Target, a nuclear transport factor 2 family protein: MSDTPEKKGPAKPRREDVSSPDAIINAFYDTISGPAGPRNWYRERSLYLEGARLIPIGNRVHKEGELQIMTVDQWIEDAKGYLEENDFYEAEIVRKTHAYGNLLQAFSTYETRKDPKGAPIARGINSIQLLKKGGRWWIVNVMWDNESRSNPIPEEFLPYLW

Starting binder, a nanobody: QVQLQESGGGLVQPGGSLRLSCAASGFTFTSYLMRWYRQAPGEEREFVAFISYSGSRTNYADSVKGRFTISRDNGKNTLYLQMNSLKPEDTAVYFCVATNFLDEESWGQGTQVTVSS

Predicted structure:
């Protein structure tokens, strides 16, 4: 008889991470932020519905043949390669949402830093689709694009300036 | 400072093979996705192959699938392209491209591959 434990369903979440749209989006950024080193990948996996996709767009990724449509595990493998060697802090600065029933879509403008007290080194927008199901919120899909000279972030997705 | 240097290009007859190398320095190699692009005279740069940070995921342009193999040796900071069953239409300058997690790209200078009888 095999004693190998079976994997059953998605990783068990922290209840506070998945209790609301705000909580799960905050957890989404928190799990990848920190000094160079491993993240809590079990917590990261717990945020996503099975079958979720992560799709980096970027300035050149939409050229013929290059679009990466990743599973959560594939994205984690890529993120490990970078985050274990690099300080990385990413935080939301603006969010615009649309909600209807158990569906929520957010455009979440982020800033990326190597030093949490330093200047941002990158900005962009995550398009995040959330689903409420089984008494909790789930991330279903994330697509993101980066700010560049040829791709400025529209004013409506930036914070008010004084 | 990111440095990429391709090598291994040359003249080869149709049906032949070449192995391209790209030596990387000035950055943490495992923190970069790696790609090969090529550019024939008068044409735009064309995607050839992709390999993920660890080497566990690869993807190929349809025109090279089954003939070309991308690989990386993270211990030697080197990217490879094994090109088999070469055709005249594979004639191009081949570029090594490194992309970090922030979608910033760095390009090598290229190495010429010429497939001619």
């Amino acid at each position: 008889m095999s004693d190998t434990p079976e994997k059953k369903g998605p990783a068990k979440p922290r209840r506070e991470d998945v209790s609301s749209p705000d909580a799960i989006i905050n957890a989404f950024y928190d799990t990848i932020s920190g000094p160079a080193g491993p993240r809590n990948w079990y917590r990261e996996r717990s945020l996503y519905l099975e079958g979720a996709r992560l799709i980096p767009i970027g300035n050149r990724v939409h050229k013929e043949g290059e679009l990466q449509i990743m599973t959560v595990d594939q994205w984690i493998e890529d993120a490990k390669g970078y985050l274990e060697e690099n300080d990385f802090y990413e935080a939301e600065i603006v969010r615009k949402t649309h909600a209807y029933g158990n569906l929520l879509q957010a455009f979440s403008t982020y800033e990326t830093r190597k030093d949490p007290k330093g200047a941002p080194i990158a900005r962009g927008i995550n398009s995040i689709q959330l689903l409420k199901k089984g008494g909790r919120w789930w991330i279903v899909n994330v697509m993101w694009d980066n700010e560049s000279r040829s791709n400025p972030i529209p004013e409506e997705f930036l914070p008010y300036l004084w | 400072q990111v440095q990429l240097q391709e090598s291994g290009g040359g003249l080869v007859q149709p049906g032949g093979s070449l192995r391209l190398s790209c030596a990387a320095s000035g950055f943490t190699f495992t923190s970069y996705l790696m790609r090969w692009y090529r550019q024939a005279p008068g044409e735009e740069r064309e995607f050839v192959a992709f390999i993920s940070y660890s080497g566990s995921r690869t993807n190929y342009a349809d025109s090279v699938k089954g003939r070309f193999t991308i690989s990386r040796d993270n211990g030697k900071n080197t990217l490879y392209l094994q090109m088999n069953s070469l055709k005249p239409e594979d004639t191009a300058v081949y570029f090594c491209v490194a992309t970090n997690f922030l979608d910033e790209e760095s390009w090598g200078q290229g190495t010429q591959v010429t497939v001619s009888s």

The site combines a helical surface spanning target Q74 to E85, where acidic residues sit beside W75, A79 and Y82, with a helix and loop stretch from G58 to M70. In the starting complex, the binder's CDR2 faces target Q68 and D78, its CDR3 reaches from R60 to F88 and I121, and its framework meets G65 and E66.

All structures and changes in binding described here are predictions, not measurements. Residues are numbered sequentially along each chain, without an antibody numbering scheme, and every edit is to the binder.

## T30S/S52N/L102I

The mutant T30S/S52N/L102I is predicted to bind more tightly than the start and becomes the current lead. In CDR2, N52 hydrogen-bonds to target D78, which serine only grazed. In CDR3, I102 keeps leucine's contact with target I121 and adds A122. Position 30 in CDR1 has no stable contact either way. Because the edits arrive together, none can be credited alone.

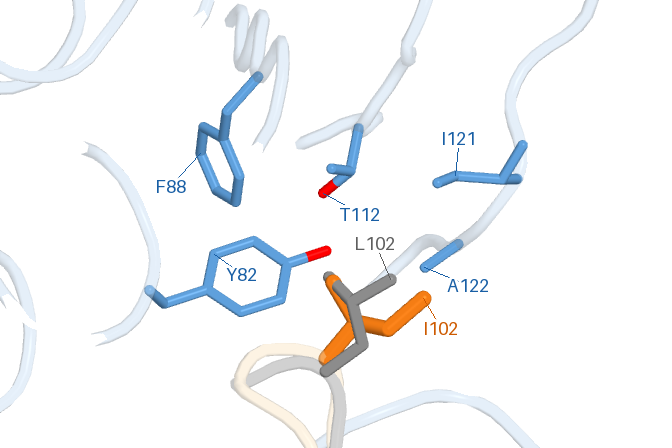
L102I, with the old side chain in gray, the new in orange, and target Y82, F88, T112, I121 and A122 in blue. The close-ups each come from a single predicted structure, whose polar contacts are dashed; the text counts only contacts that most of the models share.

## S31V

With S31V in CDR1, predicted binding is essentially unchanged. Serine skims target G81, Y82, E85 and N86, whereas valine rests against G81 and Y82. This small hydrophobic contact apparently adds little, and the lead keeps serine.

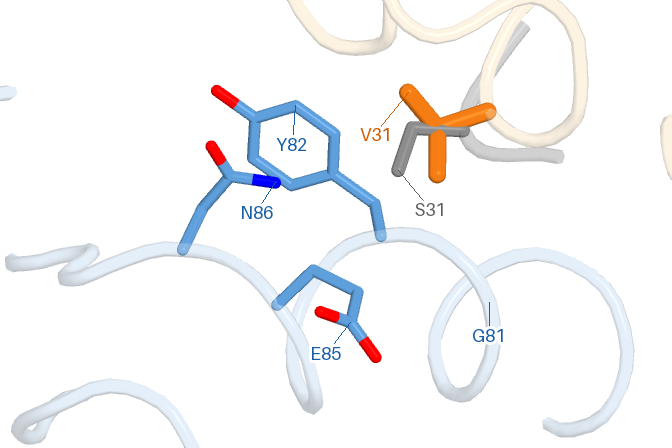
S31V beside target G81, Y82, E85 and N86.

## D103W

D103W in CDR3 is predicted to be tolerated, with no gain, and is not kept. Aspartate forms a salt bridge with target R60 and a hydrogen bond to the target's N59 backbone. Tryptophan instead lies against target P56, I57, G58 and N146, so new packing may offset the lost polar bonds.

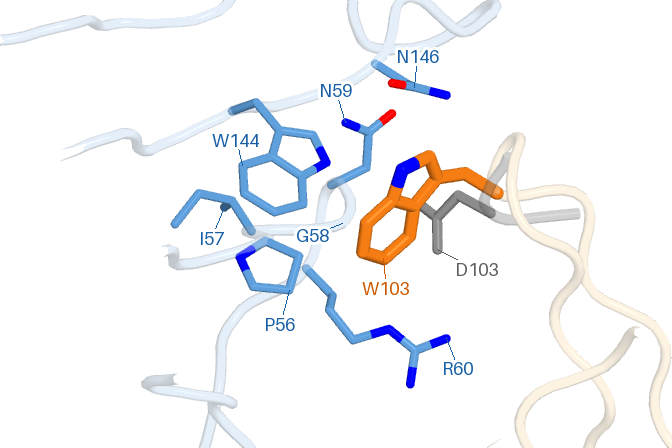
D103W with target P56 to R60, W144 and N146.

## S31R

S31R is expected to reduce affinity, and the lead stands. Arginine turns serine's glancing contacts into a salt bridge with target E85, but binder S54 loses its hydrogen bond to target E77. Since valine is tolerated here, the long charged side chain may cost more to accommodate than an exposed ion pair returns.

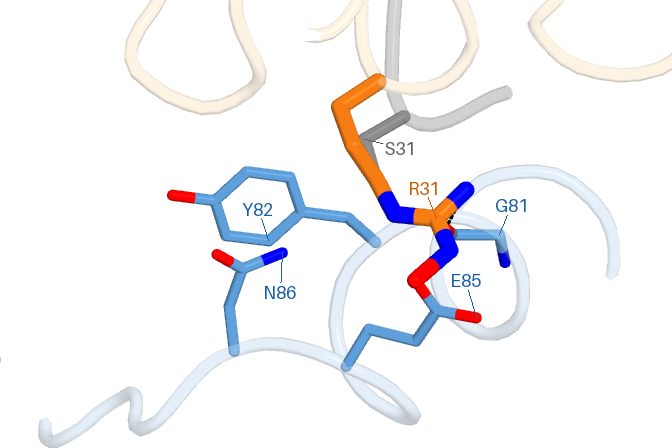
S31R near target G81, Y82, E85 and N86.

## S30T

Restoring threonine with S30T leaves predicted binding about the same, so serine stays. Serine has no lasting contact, and threonine only brushes target G81 and E85. This suggests that position 30 contributed little to the first mutant's gain.

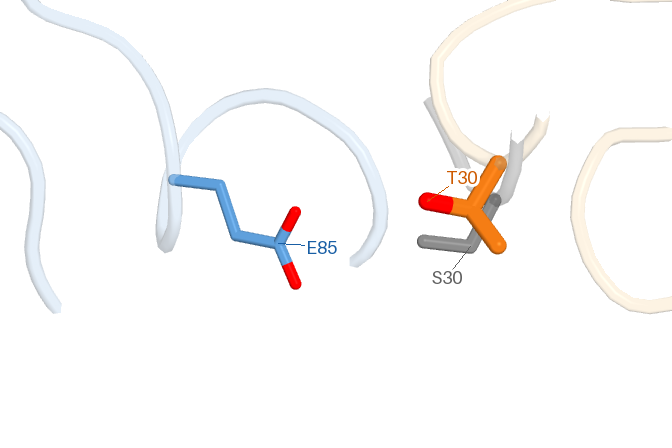
S30T and target E85.

## F101Q

F101Q in CDR3 is predicted to be severely damaging and is dropped. Phenylalanine sits among target W75, A79, Y82 and F88, a largely aromatic patch well suited to a nonpolar ring. Glutamine holds only Y82, and its hydrogen bond there seems a poor substitute for that packing. Binder S54 and S56 also let go of target E77.

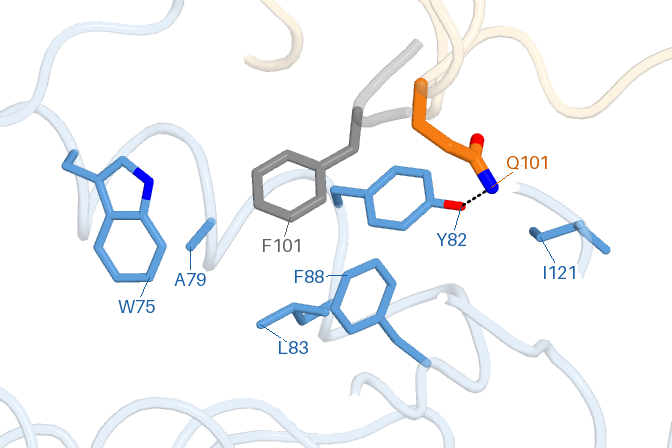
F101Q among target W75, A79, Y82, L83, F88 and I121.

## S56A

Predicted binding hardly moves with S56A in CDR2, and the lead is unchanged. Alanine removes the hydroxyl that hydrogen-bonds to target E77 and makes no stable contact of its own. That bond looks dispensable, perhaps because water serves the glutamate about as well.

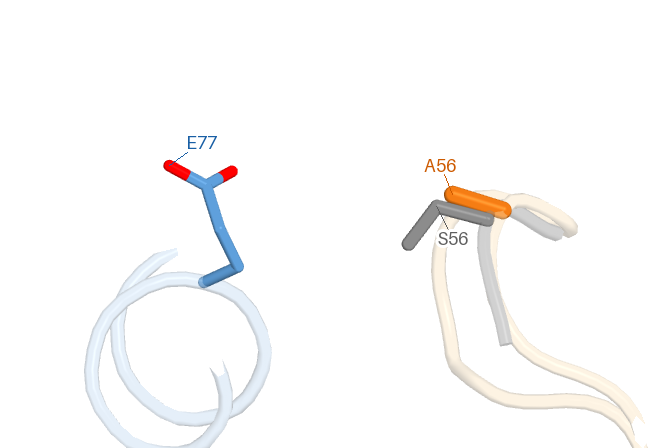
S56A next to target E77.

## F101D

Computed binding goes down sharply with F101D, which is set aside. Aspartate gains a hydrogen bond to target Y82 and a salt bridge with K114, but gives up the ring's contacts with W75, A79 and F88. As with glutamine, polar bonds apparently cannot replace the hydrophobic burial.

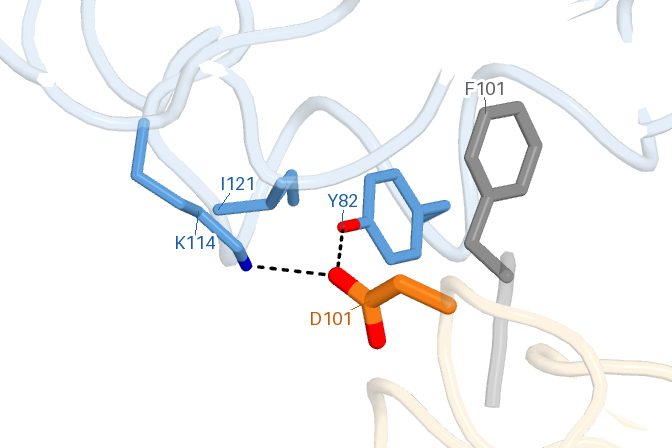
F101D with target Y82, K114 and I121, the old binder superposed on the new pose.

## R57M

The CDR2 mutant R57M is predicted to bind much more weakly and is not carried forward. Arginine hydrogen-bonds to target Q68, lies along M70 and forms a salt bridge with D78. Methionine, long but uncharged, only grazes Q68. The binder repositions, and its N52, S54 and S56 lose their hydrogen bonds to target D78 and E77, suggesting that arginine holds the whole loop in place.

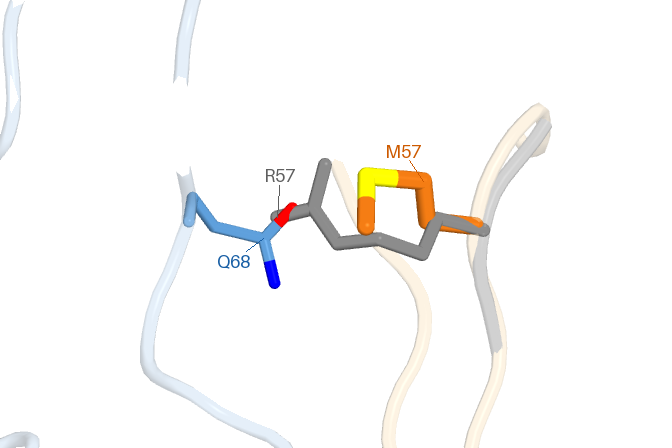
R57M and target Q68, with the old binder overlaid on the new pose.

## R35K/R57S/D103E

Together, R35K/R57S/D103E are expected to reduce affinity greatly, so the lead stays. In CDR1, K35 forms a salt bridge with target E66, where arginine sat near the like-charged target R60. S57 loses arginine's hold on target Q68, M70 and D78. E103 keeps the bond to the target's N59 backbone and trades the R60 salt bridge for a hydrogen bond to N146. Given the methionine result, R57S is the likeliest cause, though it is not isolated here.

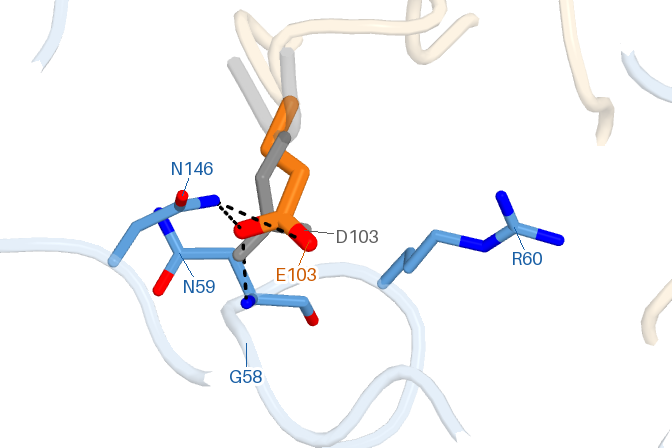
D103E with target G58, N59, R60 and N146.

## F50W

F50W in CDR2 is predicted to be advantageous, and this mutant becomes the current lead. Phenylalanine leans only on target Q68. Tryptophan keeps that contact, extends over E66 and hydrogen-bonds to the backbone of G65 and E66. A larger ring with an NH donor plausibly suits a loop with exposed carbonyls, even though binder D103 loses its bond to the target's N59 backbone.

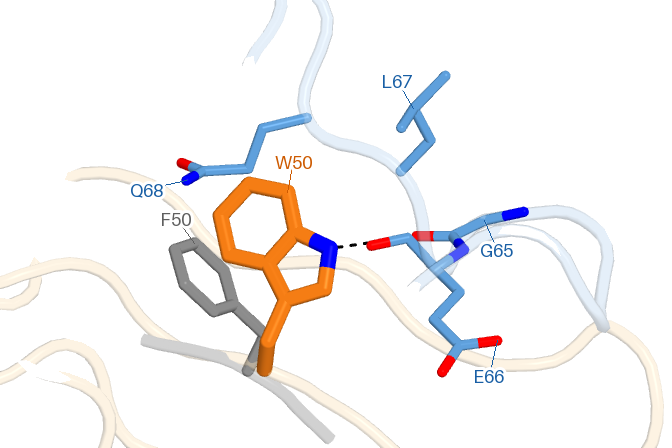
F50W against target G65, E66, L67 and Q68.

## S56H

S56H is predicted to be tolerated but brings no improvement and is not adopted. Histidine merely skims target E77, to which serine was hydrogen-bonded. As with alanine, losing this bond seems to matter little.

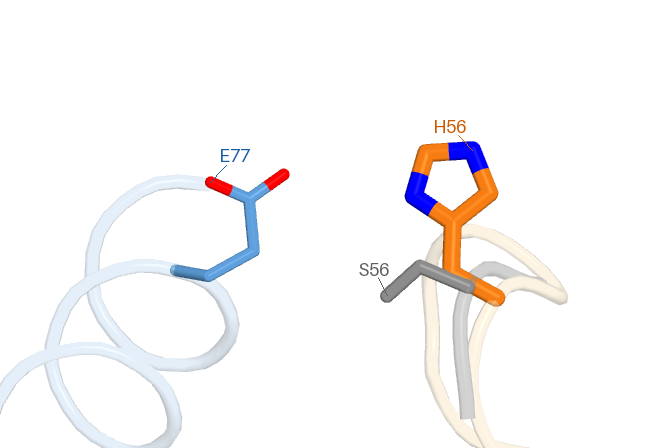
S56H beside target E77.

## F101E

With F101E, predicted binding is greatly reduced, and the lead keeps phenylalanine. Glutamate touches target Y82 but loses W75, A79 and F88, and binder W50 loses its bonds to the target backbone. Neutral glutamine also fares badly, so the shared problem is probably the missing hydrophobic ring rather than charge alone.

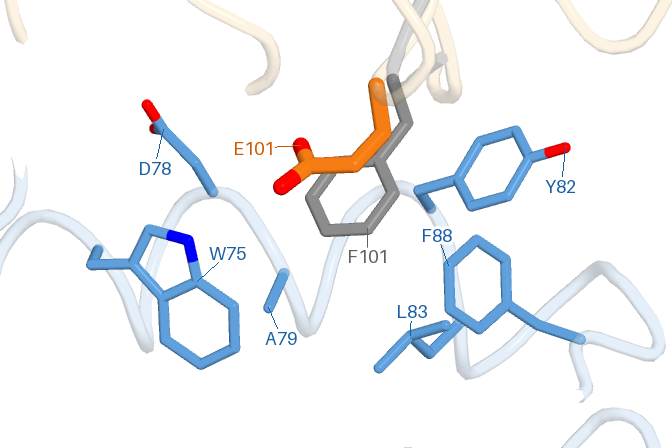
F101E amid target W75, D78, A79, Y82, L83 and F88.

## I102L

The reversion I102L has no clear effect on computed binding, and isoleucine stays. Leucine keeps target I121 and the main-chain hydrogen bond to N146, while exchanging A122 for F88 and T112. Either aliphatic shape seems to fit. With both reversions neutral, S52N is the likeliest source of the first mutant's gain, although it is never tested alone.

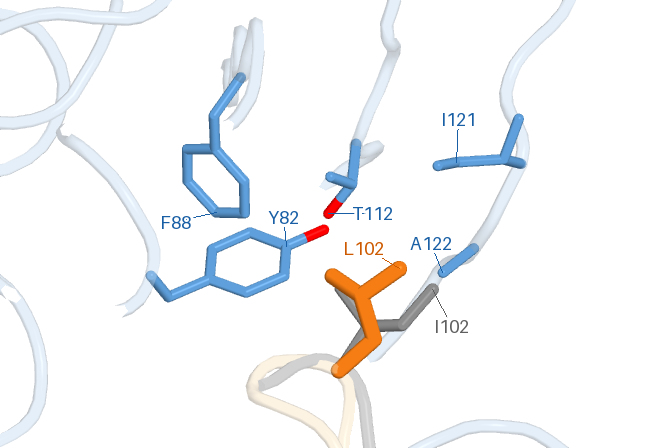
I102L with target Y82, F88, T112, I121 and A122.

## R57K

The mutant R57K is predicted to bind far more weakly and is discarded. Lysine keeps the charge but none of arginine's contacts with target Q68, M70, Q74 and D78. The binder settles differently, and its Y37 loses a hydrogen bond to target E66. Bridging Q68 and D78 probably takes the reach and multiple donors of a guanidinium group.

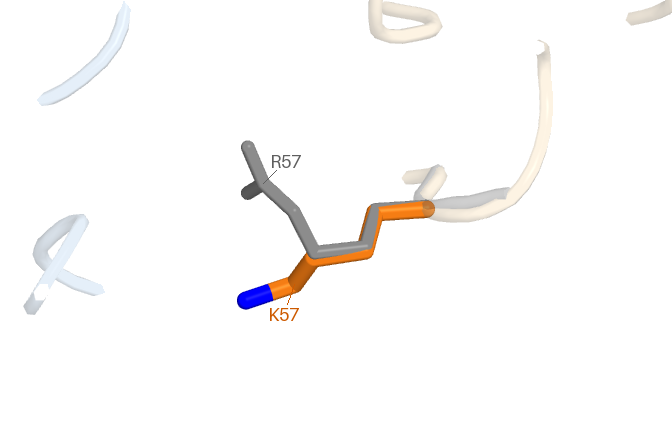
R57K, with the old binder superposed on the new pose and no target residue near enough to be drawn.

## L33S

Computed binding goes down with L33S in CDR1, so leucine is retained. Leucine rests against target Q68, while serine leaves it and only brushes V61. Binder W50 also loses its bonds to the backbone of target G65 and E66, so leucine's bulk may help support the tryptophan.

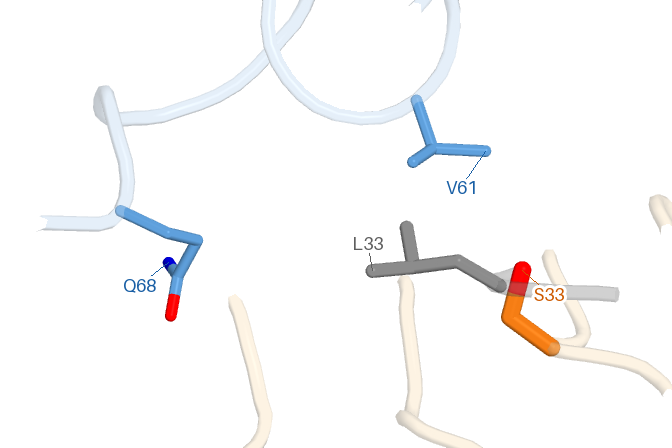
L33S near target V61 and Q68.

## Y53T

Y53T in CDR2 is expected to enhance affinity, and the mutant takes over as the current lead. Tyrosine simply lies against target D78. Threonine keeps that contact, hydrogen-bonds to D78 through both side chain and main chain, and bonds to the backbone of E77. The smaller residue probably lets the loop approach the helix more closely. The binder also moves, its T28 gaining a hydrogen bond to target E85 and its Y37 losing one to E66, so the benefit may not be purely local.

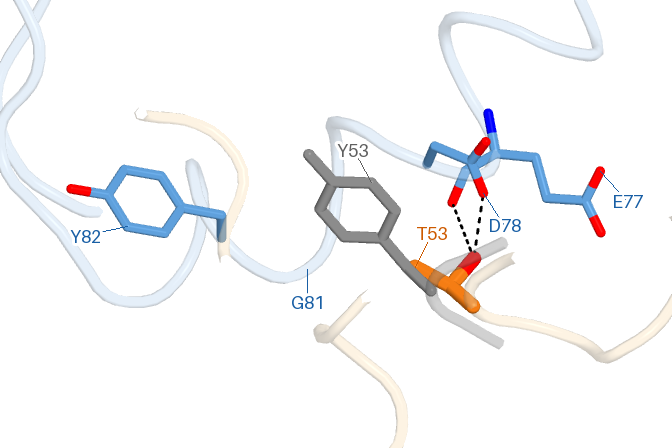
Y53T with target E77, D78, G81 and Y82.

## S54D/N59D/N100S

The combination S54D/N59D/N100S is predicted to be highly damaging and is not kept. In CDR2, D54 replaces a hydrogen bond to target E77 with a like-charge encounter, and D59 still touches target G65 but loses asparagine's packing and backbone bond at E66. In CDR3, S100 touches target Y82 as asparagine did. Adding carboxylates against an acidic surface is a plausible cause, but the edits cannot be separated.

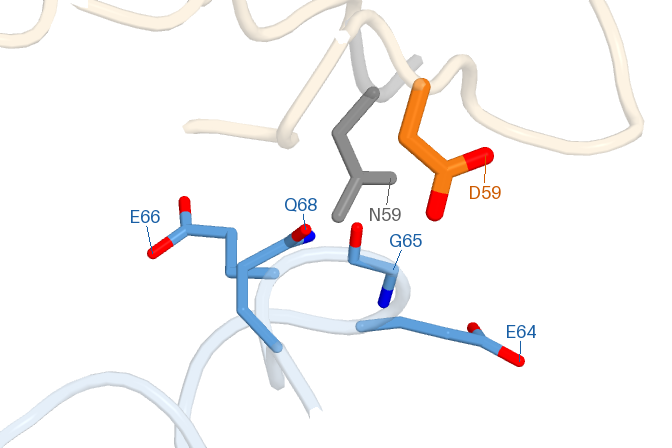
N59D with target E64, G65, E66 and Q68.

## What the target wants

The best design carries T30S/F50W/S52N/Y53T/L102I. It is predicted to bind much more tightly than the start, with a confidently modelled interface.

Final binder: QVQLQESGGGLVQPGGSLRLSCAASGFTFSSYLMRWYRQAPGEEREFVAWINTSGSRTNYADSVKGRFTISRDNGKNTLYLQMNSLKPEDTAVYFCVATNFIDEESWGQGTQVTVSS

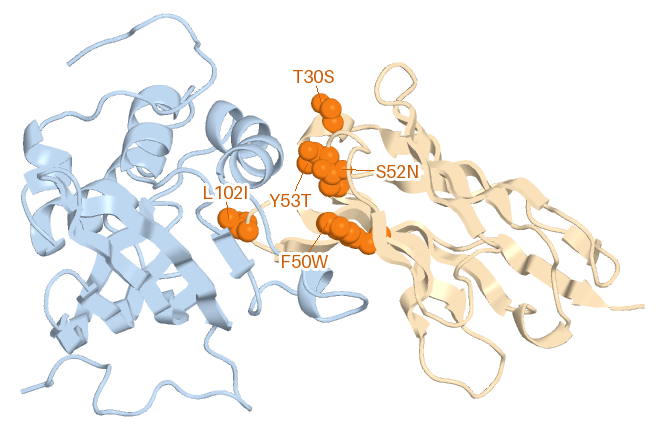
The final complex, with the target in pale blue, the binder in pale orange and side chains that differ from the start as orange spheres.

The predictions favor two anchors on the binder: phenylalanine at 101, set among target W75, A79, Y82, L83 and F88, and arginine at 57, spanning target Q68, M70 and D78. Around them, they favor small, neutral hydrogen-bonding residues facing target E77 and D78, namely threonine at 53 and probably asparagine at 52 and serine at 54.

Toward target V61 and Q68, bulk is preferred, with leucine at binder 33 and tryptophan at 50. In the final model that tryptophan lies against target V61, H62 and Q68 without its earlier backbone bonds, so its size may matter more than its donor. Binder positions 30, 56, 102 and 103 accept the alternatives tried singly, without gain.

The predictions argue against polar or acidic residues at binder 101, replacing R57 even with lysine, serine at 33, arginine at 31 and, less certainly, acidic residues at 54 and 59. A new salt bridge alone is no sign of better predicted binding on this surface.